The starting design is a nanobody that sits with all three CDR loops against a strand and the neighbouring helices of a bacterial plasmid stabilization protein.

Target: MDIFNVRMTQAATDDLEDISDKLREQIISDIRSLSINPFPSRSGIKKLKGFKPPLYRLRSGDYRVLYRIENNTVTIMRAIDRKELERIIKRLKL

Starting nanobody: DVQLVESGGGLVQPGGSLRLSCAASGFTIGLRVMGWFRQAPGKEREFIGAINWLDGSTYYAISERGRFTISRDNSKNTLYLQMNSLRPEDTAVYYCAASKGNYTDEFREEDFDYWGQGTLVTVSS

Modelled complex:
């Protein structure tokens, strides 16, 4: 079974720096699952519509982890509050 | 401001042990690959090992396998190096380093962009 390499952009690192230690540890624990299987399942992972290349979303409590997959690498793009993501998606539909 | 401060160095007899600490401020060590390096007098800086941010897994240079253990305490934002069975050839300045990248592969000096000032370990005969 192949294992994916997981990396973070500077923006994602900065996002996580601003989150409390307890919540950050939970988000990192949920991100760890992406090294095993980063593709959509019925619990917590979705492909977001309207993005090229494809953008995926992992749910972690009130946070959403946005990432892309290229070859065997998962790149974490952002880790943002659910409400912020909903606002961004709303703007793009307009 | 990013700062790494090593401590715990000193004089130790051959066969002895030391634990080095690296206190980080200005960033979260749990979000970076953290590493230990050393530089003996007259030699180039040498990689000892690293700890991955994602799962805390460790990687060691083959020559140091089994004697040195890297660990971290994310609640104290501190990296550790436990050194056992010390030999005179372990005499060096030991450096803590943090990566700007989040690689899980081979680690090289050029992959680290933040460095401490070092702590001297002397293993006297």
């Amino acid at each position: 079974m192949d294992i994916f390499n997981v990396r973070m952009t500077q923006a994602a690192t900065d996002d996580l720096e601003d989150i409390s230690d307890k919540l950050r540890e939970q988000i990192i624990s949920d991100i760890r699952s992406l090294s095993i299987n980063p593709f959509p399942s019925r619990s917590g992972i979705k492909k977001l519509k309207g993005f090229k290349p494809p953008l995926y979303r992992l749910r972690s409590g009130d946070y959403r982890v946005l990432y892309r997959i290229e070859n065997n690498t998962v790149t974490i793009m952002r880790a943002i509050d659910r409400k912020e993501l909903e606002r961004i998606i709303k703007r793009l539909k307009l | 401001d990013v700062q790494l401060v090593e401590s715990g160095g000193g004089l130790v007899q051959p066969g002895g042990s030391l634990r080095l600490s690296c206190a980080a401020s200005g960033f979260t060590i749990g979000l970076r690959v953290m590493g230990w390096f050393r530089q003996a007098p007259g030699k180039e800086r040498e990689f000892i090992g690293a700890i991955n941010w994602l799962d805390g897994s460790t990687y060691y240079a083959i020559s140091e396998r089994g004697r040195f253990t890297i660990s971290r305490d994310n609640s104290k934002n501190t990296l550790y190096l436990q050194m056992n069975s010390l030999r005179p050839e372990d005499t060096a300045v030991y450096y803590c380093a943090a990566s700007k990248g989040n690689y899980t592969d081979e680690f090289r000096e050029e992959d680290f962009d933040y460095w401490g000032q070092g702590t001297l370990v002397t293993v006297s005969s």

Every structure and binding effect described here is computed, not measured. Numbering is sequential along each chain, rather than by an antibody scheme.

In CDR1, T28 hydrogen-bonds to target E17, while L31 lies among target M8, T13, L16, E17, R24 and I28. In CDR2, W53 covers target V6 and M8, and L54 meets target V6, I31 and R32. In CDR3, N102 hydrogen-bonds to the target's M8 backbone, and T104 to its N5. Each mutant is made from, and compared with, the parent sequence, meaning the best design so far.

## Mutant 1

F27->L + L31->G alters a residue that grazes target E17 and removes the leucine lying against the helices. The predicted outcome is a large loss of binding. No reliable pose emerges, plausibly because glycine leaves the leucine's hydrophobic site empty.

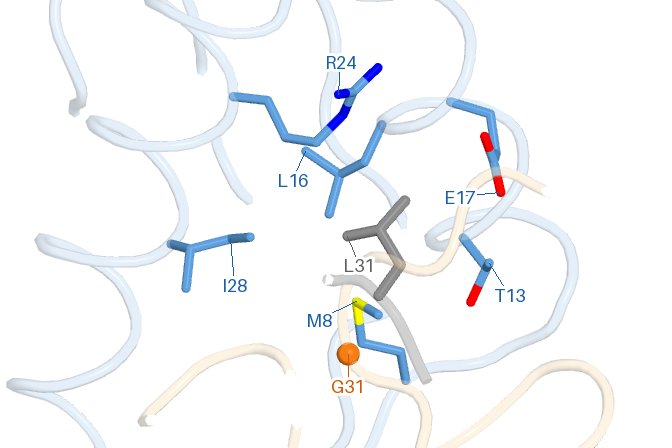
L31->G on the parent's pose near target M8, L16 and I28, with the old side chain gray, the new residue orange and the target blue. Each close-up shows one of several predicted models, with close polar atoms joined by dashes; the text goes by what most predictions agree on, which may be fewer bonds.

## Mutant 2

L31->A + R32->H + W53->S + L54->D replaces three hydrophobic contacts spanning target V6, M8 and I28, plus a binder arginine brushing target T13. These edits are expected to weaken the complex greatly. The binder has no settled placement, and small or polar side chains probably cover this nonpolar surface poorly.

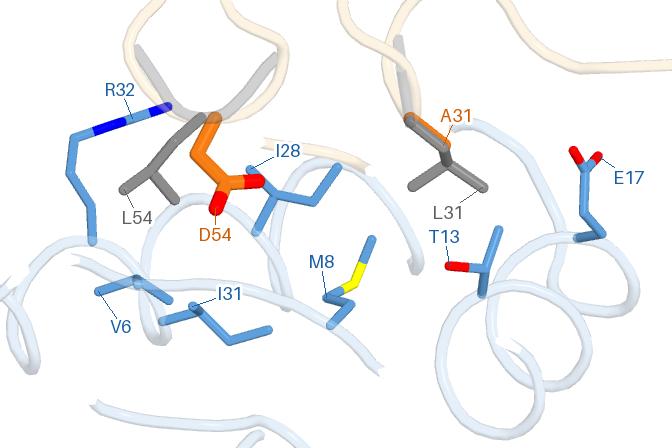
L31->A + L54->D on the parent's pose, near target V6, M8, I28 and I31.

## Mutant 3

T28->N + L31->E + D55->Y + N102->W changes residues touching target E17, L16, R32 and M8, respectively. With these edits, predicted affinity falls sharply. New contacts cannot be assigned, though a glutamate placed beside target L16 and E17 may suffer both burial and repulsion.

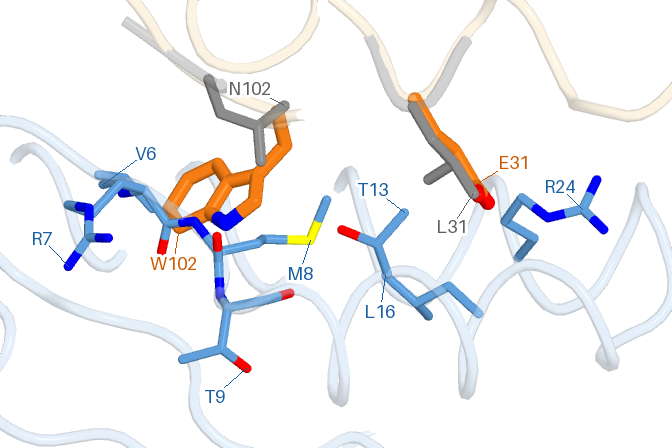
N102->W + L31->E on the parent's pose, near target R7, M8, L16 and R24.

## Mutant 4

N102->D + D111->S changes the asparagine bonded to the target's M8 backbone and a residue without steady contact. The mutant is predicted to be a worse binder than the parent sequence. D102 keeps the hydrogen bond and forms a salt bridge with target R7, while binder R32 gains one with target E17. Packing shifts from target M8 to R7, but the contacts do not clearly explain the loss.

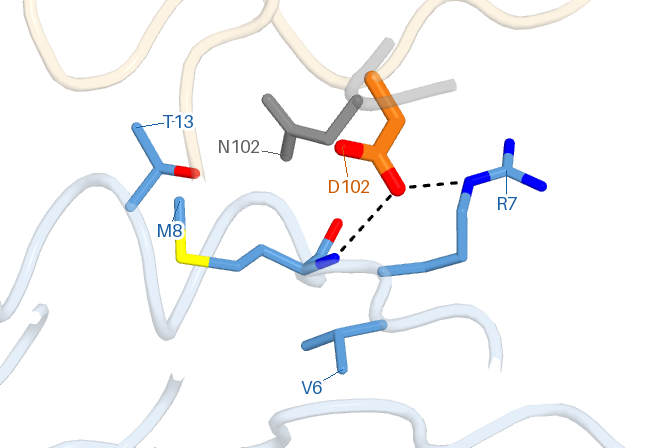
N102->D beside target V6, R7, M8 and T13.

## Mutant 5

F27->L + W53->K edits the phenylalanine near target E17 and the tryptophan on target V6 and M8. The computed outcome is a large loss of binding, with no dependable pose. Lysine probably substitutes poorly for a broad ring, although F27 may also matter.

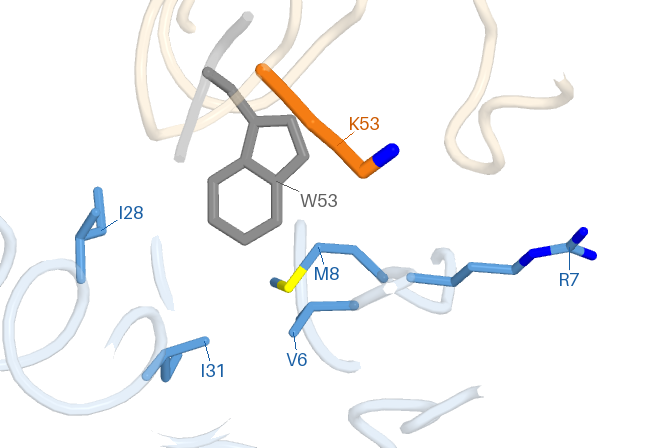
W53->K beside target V6, M8, I28 and I31.

## Mutant 6

T28->S + L31->Y + L54->F + N102->R changes the hydrogen-bond partners of target E17 and M8 and both leucines facing the helices. The complex is expected to be much weaker. Its geometry is unresolved, but the aromatic rings may be too bulky for the leucine sites.

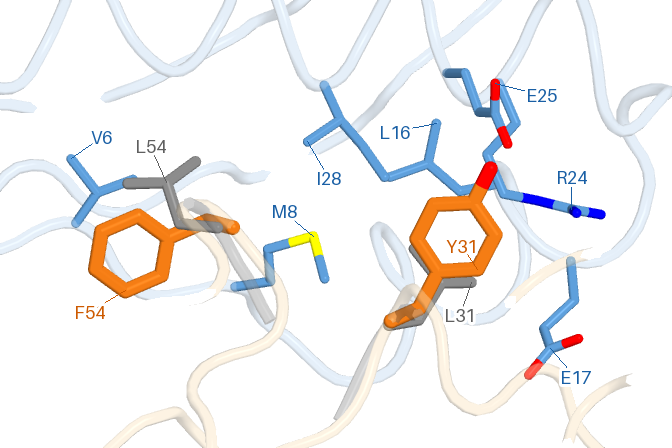
L31->Y + L54->F on the parent's pose, near target V6, L16, R24 and I28.

## Mutant 7

L31->I + W53->L + L54->I + S99->D reshapes the group covering target V6, M8 and I28, and adds charge at a noncontacting position. Modelled affinity drops steeply, and no pose is convincing. Hydrophobicity without the matching shape may be insufficient, though D99 could contribute.

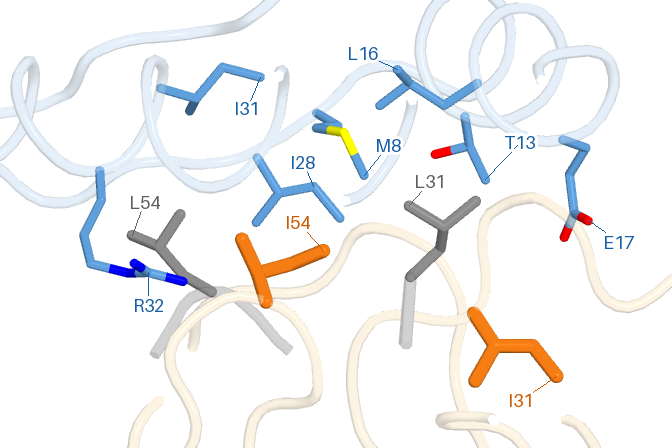
L31->I + L54->I on the parent's pose, near target L16, I28, I31 and R32.

## Mutant 8

L31->I + L54->I + S99->N + N102->T changes both helix-facing leucines, the noncontacting serine and the partner of target M8. This mutant is predicted to bind far worse than the parent sequence. Even with W53 retained, it cannot be placed reliably, perhaps because isoleucine branches too near the backbone.

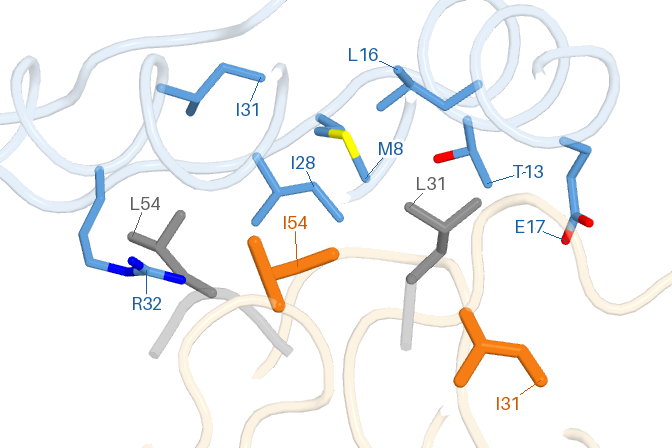
L31->I + L54->I on the parent's pose, near target M8, T13, I28 and I31.

## Mutant 9

G30->F + W53->F enlarges a glycine skimming target I28 and shrinks the ring on target V6 and M8. The outcome is a large predicted loss of binding. Without a trustworthy pose, crowding at binder position 30 and reduced coverage at 53 are both possible causes.

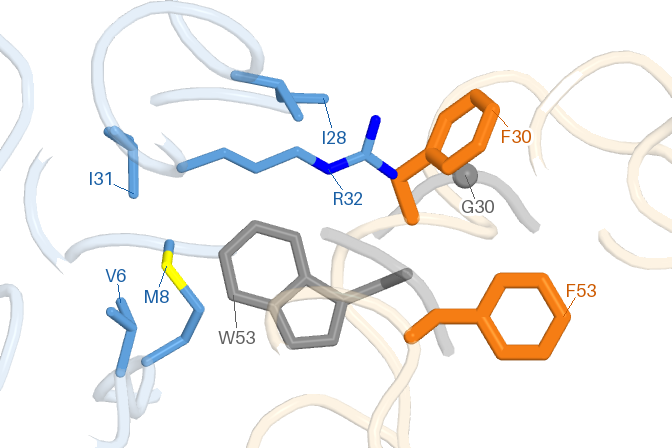
W53->F + G30->F beside target V6, M8, I28 and I31.

## Mutant 10

N52->R + L54->I + N102->I + R108->S alters two noncontacting residues, the leucine on target I31 and the asparagine at target M8. The edits are expected to weaken the complex severely. Contacts are uncertain, but isoleucine cannot supply asparagine's side-chain hydrogen bond, which may be part of the cost.

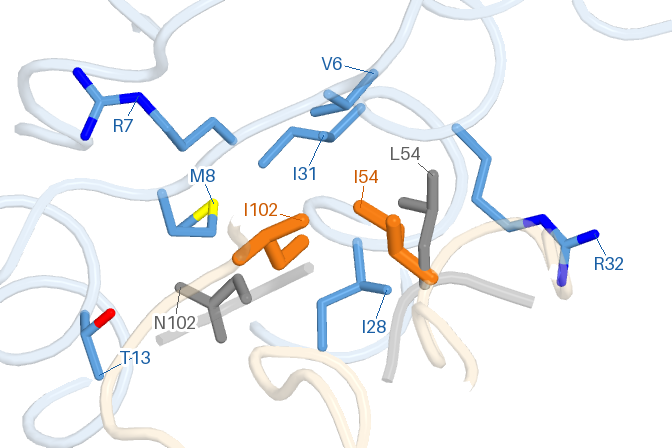
L54->I + N102->I beside target V6, M8, I31 and R32.

## Mutant 11

F27->V + D105->E changes residues that only brush target E17 and N5, respectively. Computed affinity falls sharply, leaving no clear pose. Such light contacts do not explain the result; F27 might instead support the shape of CDR1.

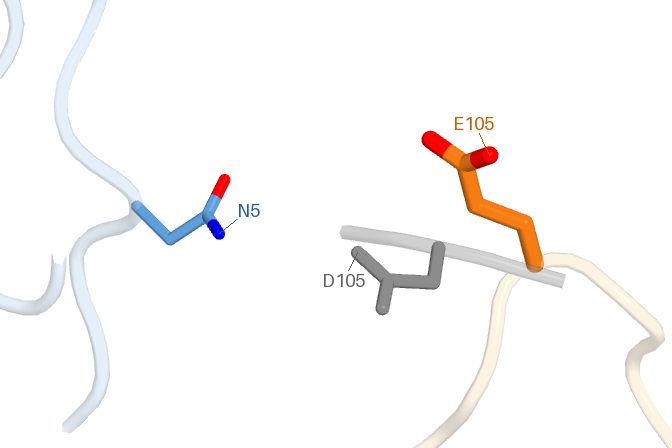
D105->E on the parent's pose, near target N5.

## Mutant 12

T28->E + R32->K + D55->M + D105->S replaces the threonine bonded to target E17 and residues lightly touching target T13, R32 and N5. The mutant is modelled as a far worse binder than the parent sequence. Its placement is uncertain, though repulsion between binder E28 and target E17 is a reasonable suspect.

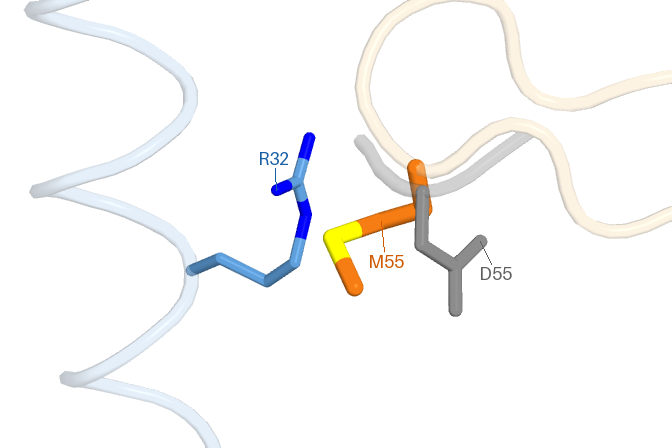
D55->M on the parent's pose, near target R32.

## Mutant 13

G30->S + L31->I + L54->T + N102->I edits two neighbours of target I28, along with residues on target I31 and M8. The predicted outcome is a heavy loss of binding, without a credible pose. Three beta-branched replacements may fit poorly where the leucines and asparagine sit.

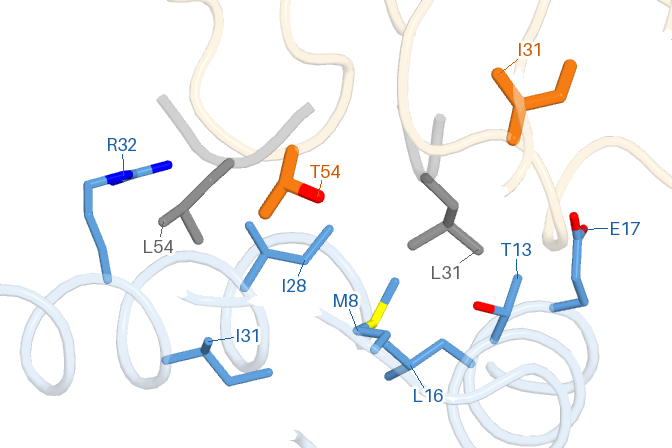
L31->I + L54->T on the parent's pose, near target L16, I28, I31 and R32.

## Mutant 14

N102->I + D105->Y changes two polar residues facing the strand, at target M8 and N5. The pair is expected to weaken the complex greatly. No firm contacts can be described, but losing a hydrogen bond while adding bulk could disturb the approach of CDR3.

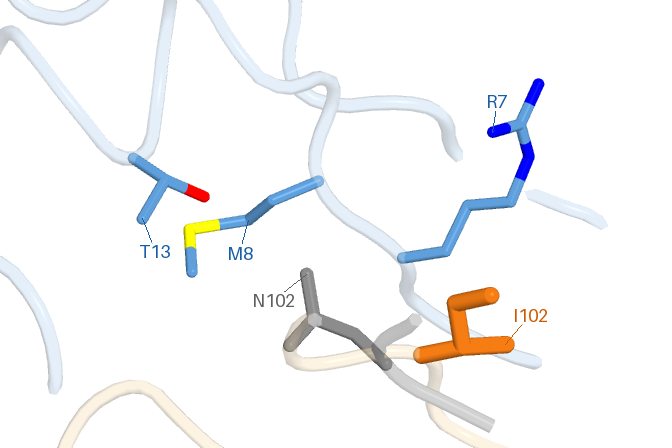
N102->I beside target R7, M8 and T13.

## Mutant 15

W53->Y + D105->M replaces the ring on target V6 and M8 and the aspartate near target N5. With these edits, predicted affinity falls a long way, and the pose is undetermined. Tyrosine may cover the patch less well than tryptophan, although its effect cannot be separated from that of methionine.

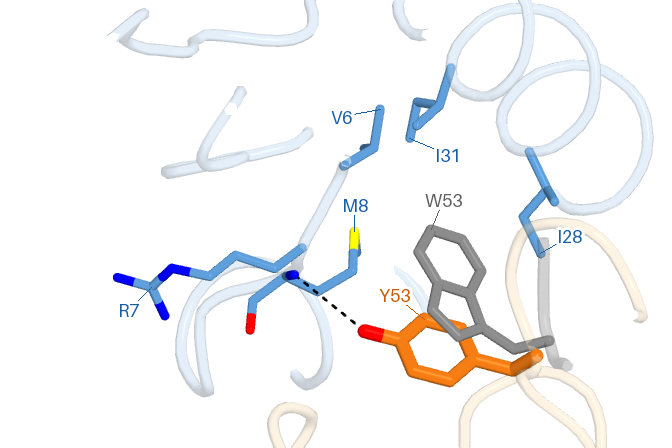
W53->Y beside target V6, M8, I28 and I31.

## Mutant 16

D105->N + D113->G removes two acidic side chains, one grazing target N5 and one without steady contact. The mutant is predicted to be a far better binder, and it becomes the parent sequence.

Binder N105 now bonds to the target's V6 backbone through both its main chain and its side chain, and binder Y103 pairs backbone to backbone with target M8. Binder N102 bonds to the target's Q10 backbone, W53 reaches target I31, and L31 loses its packing on target M8. Unlike aspartate, asparagine has a side-chain hydrogen-bond donor, which may help align CDR3 along the strand. G113 could also help by altering the base of the loop.

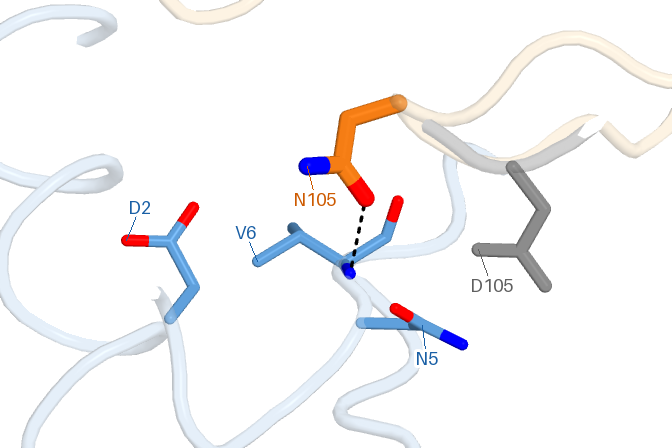
D105->N near target D2, N5 and V6, with the old binder laid onto the new pose.

## Mutant 17

G30->S + S57->T + N102->D + F107->P changes the glycine near target I28, two noncontacting residues and the asparagine now at target T9 and Q10. The outcome is a predicted gain in binding, and all four edits are carried forward.

D102 keeps those contacts and adds packing on target R7. S30, T57 and P107 make no lasting contact, and binder E106 loses its packing on target N5. Aspartate may suit the nearby arginine, and proline may stiffen CDR3. Since N102->D also appears in the less favorable mutant 4, its value may depend on the loop's position or the accompanying edits.

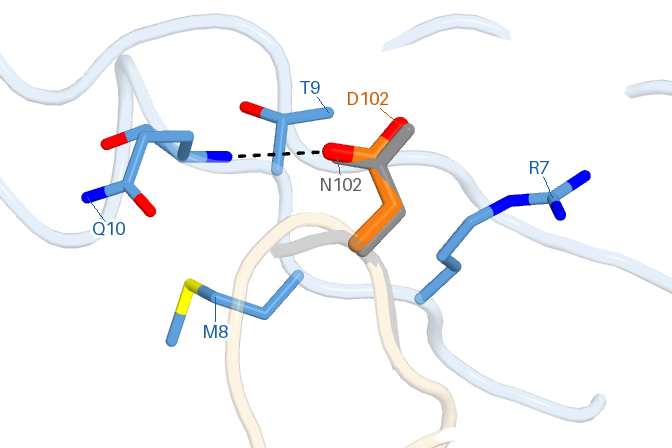
N102->D beside target R7, M8, T9 and Q10.

## The resulting design and the target's preferences

The best design overall is mutant 17: DVQLVESGGGLVQPGGSLRLSCAASGFTISLRVMGWFRQAPGKEREFIGAINWLDGTTYYAISERGRFTISRDNSKNTLYLQMNSLRPEDTAVYYCAASKGDYTNEPREEDFGYWGQGTLVTVSS

It carries G30->S + S57->T + N102->D + D105->N + F107->P + D113->G. Its interface is modelled with confidence, and it is predicted to bind far better than the starting design.

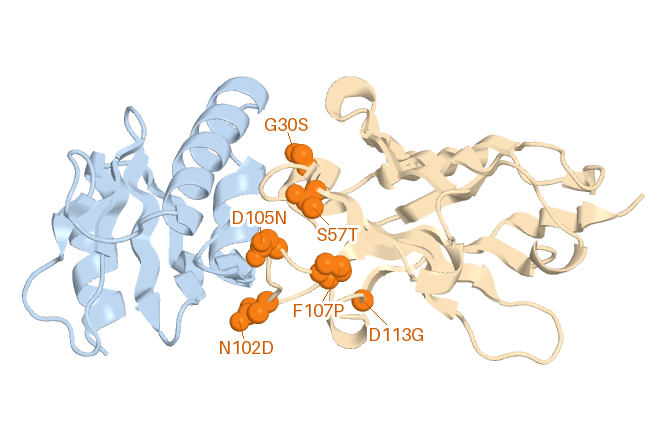
The final complex, with the target pale blue, the binder pale orange and side chains that differ from the start as orange spheres.

The predictions favor hydrophobic packing beside a hydrogen-bonded strand. Binder L31 lies against target L16, E17, R24 and I28, while W53 and L54 together cover target V6, M8, I31 and R32. A small hydroxyl side chain, T28, serves target E17. In CDR3, the favored arrangement places D102 by target R7 and Q10, Y103 along target M8 with a hydrogen bond to target T13, and the neutral amide of N105 at the target's V6 backbone.

No edit is tested alone, so these preferences are inferences. The predictions favor keeping F27, T28, both leucines and the tryptophan, and using compact polar residues at binder positions 102 and 105. They argue against bulky or hydrophobic replacements at those two positions, and against shrinking, charging or reshaping the side chains at 31, 53 and 54.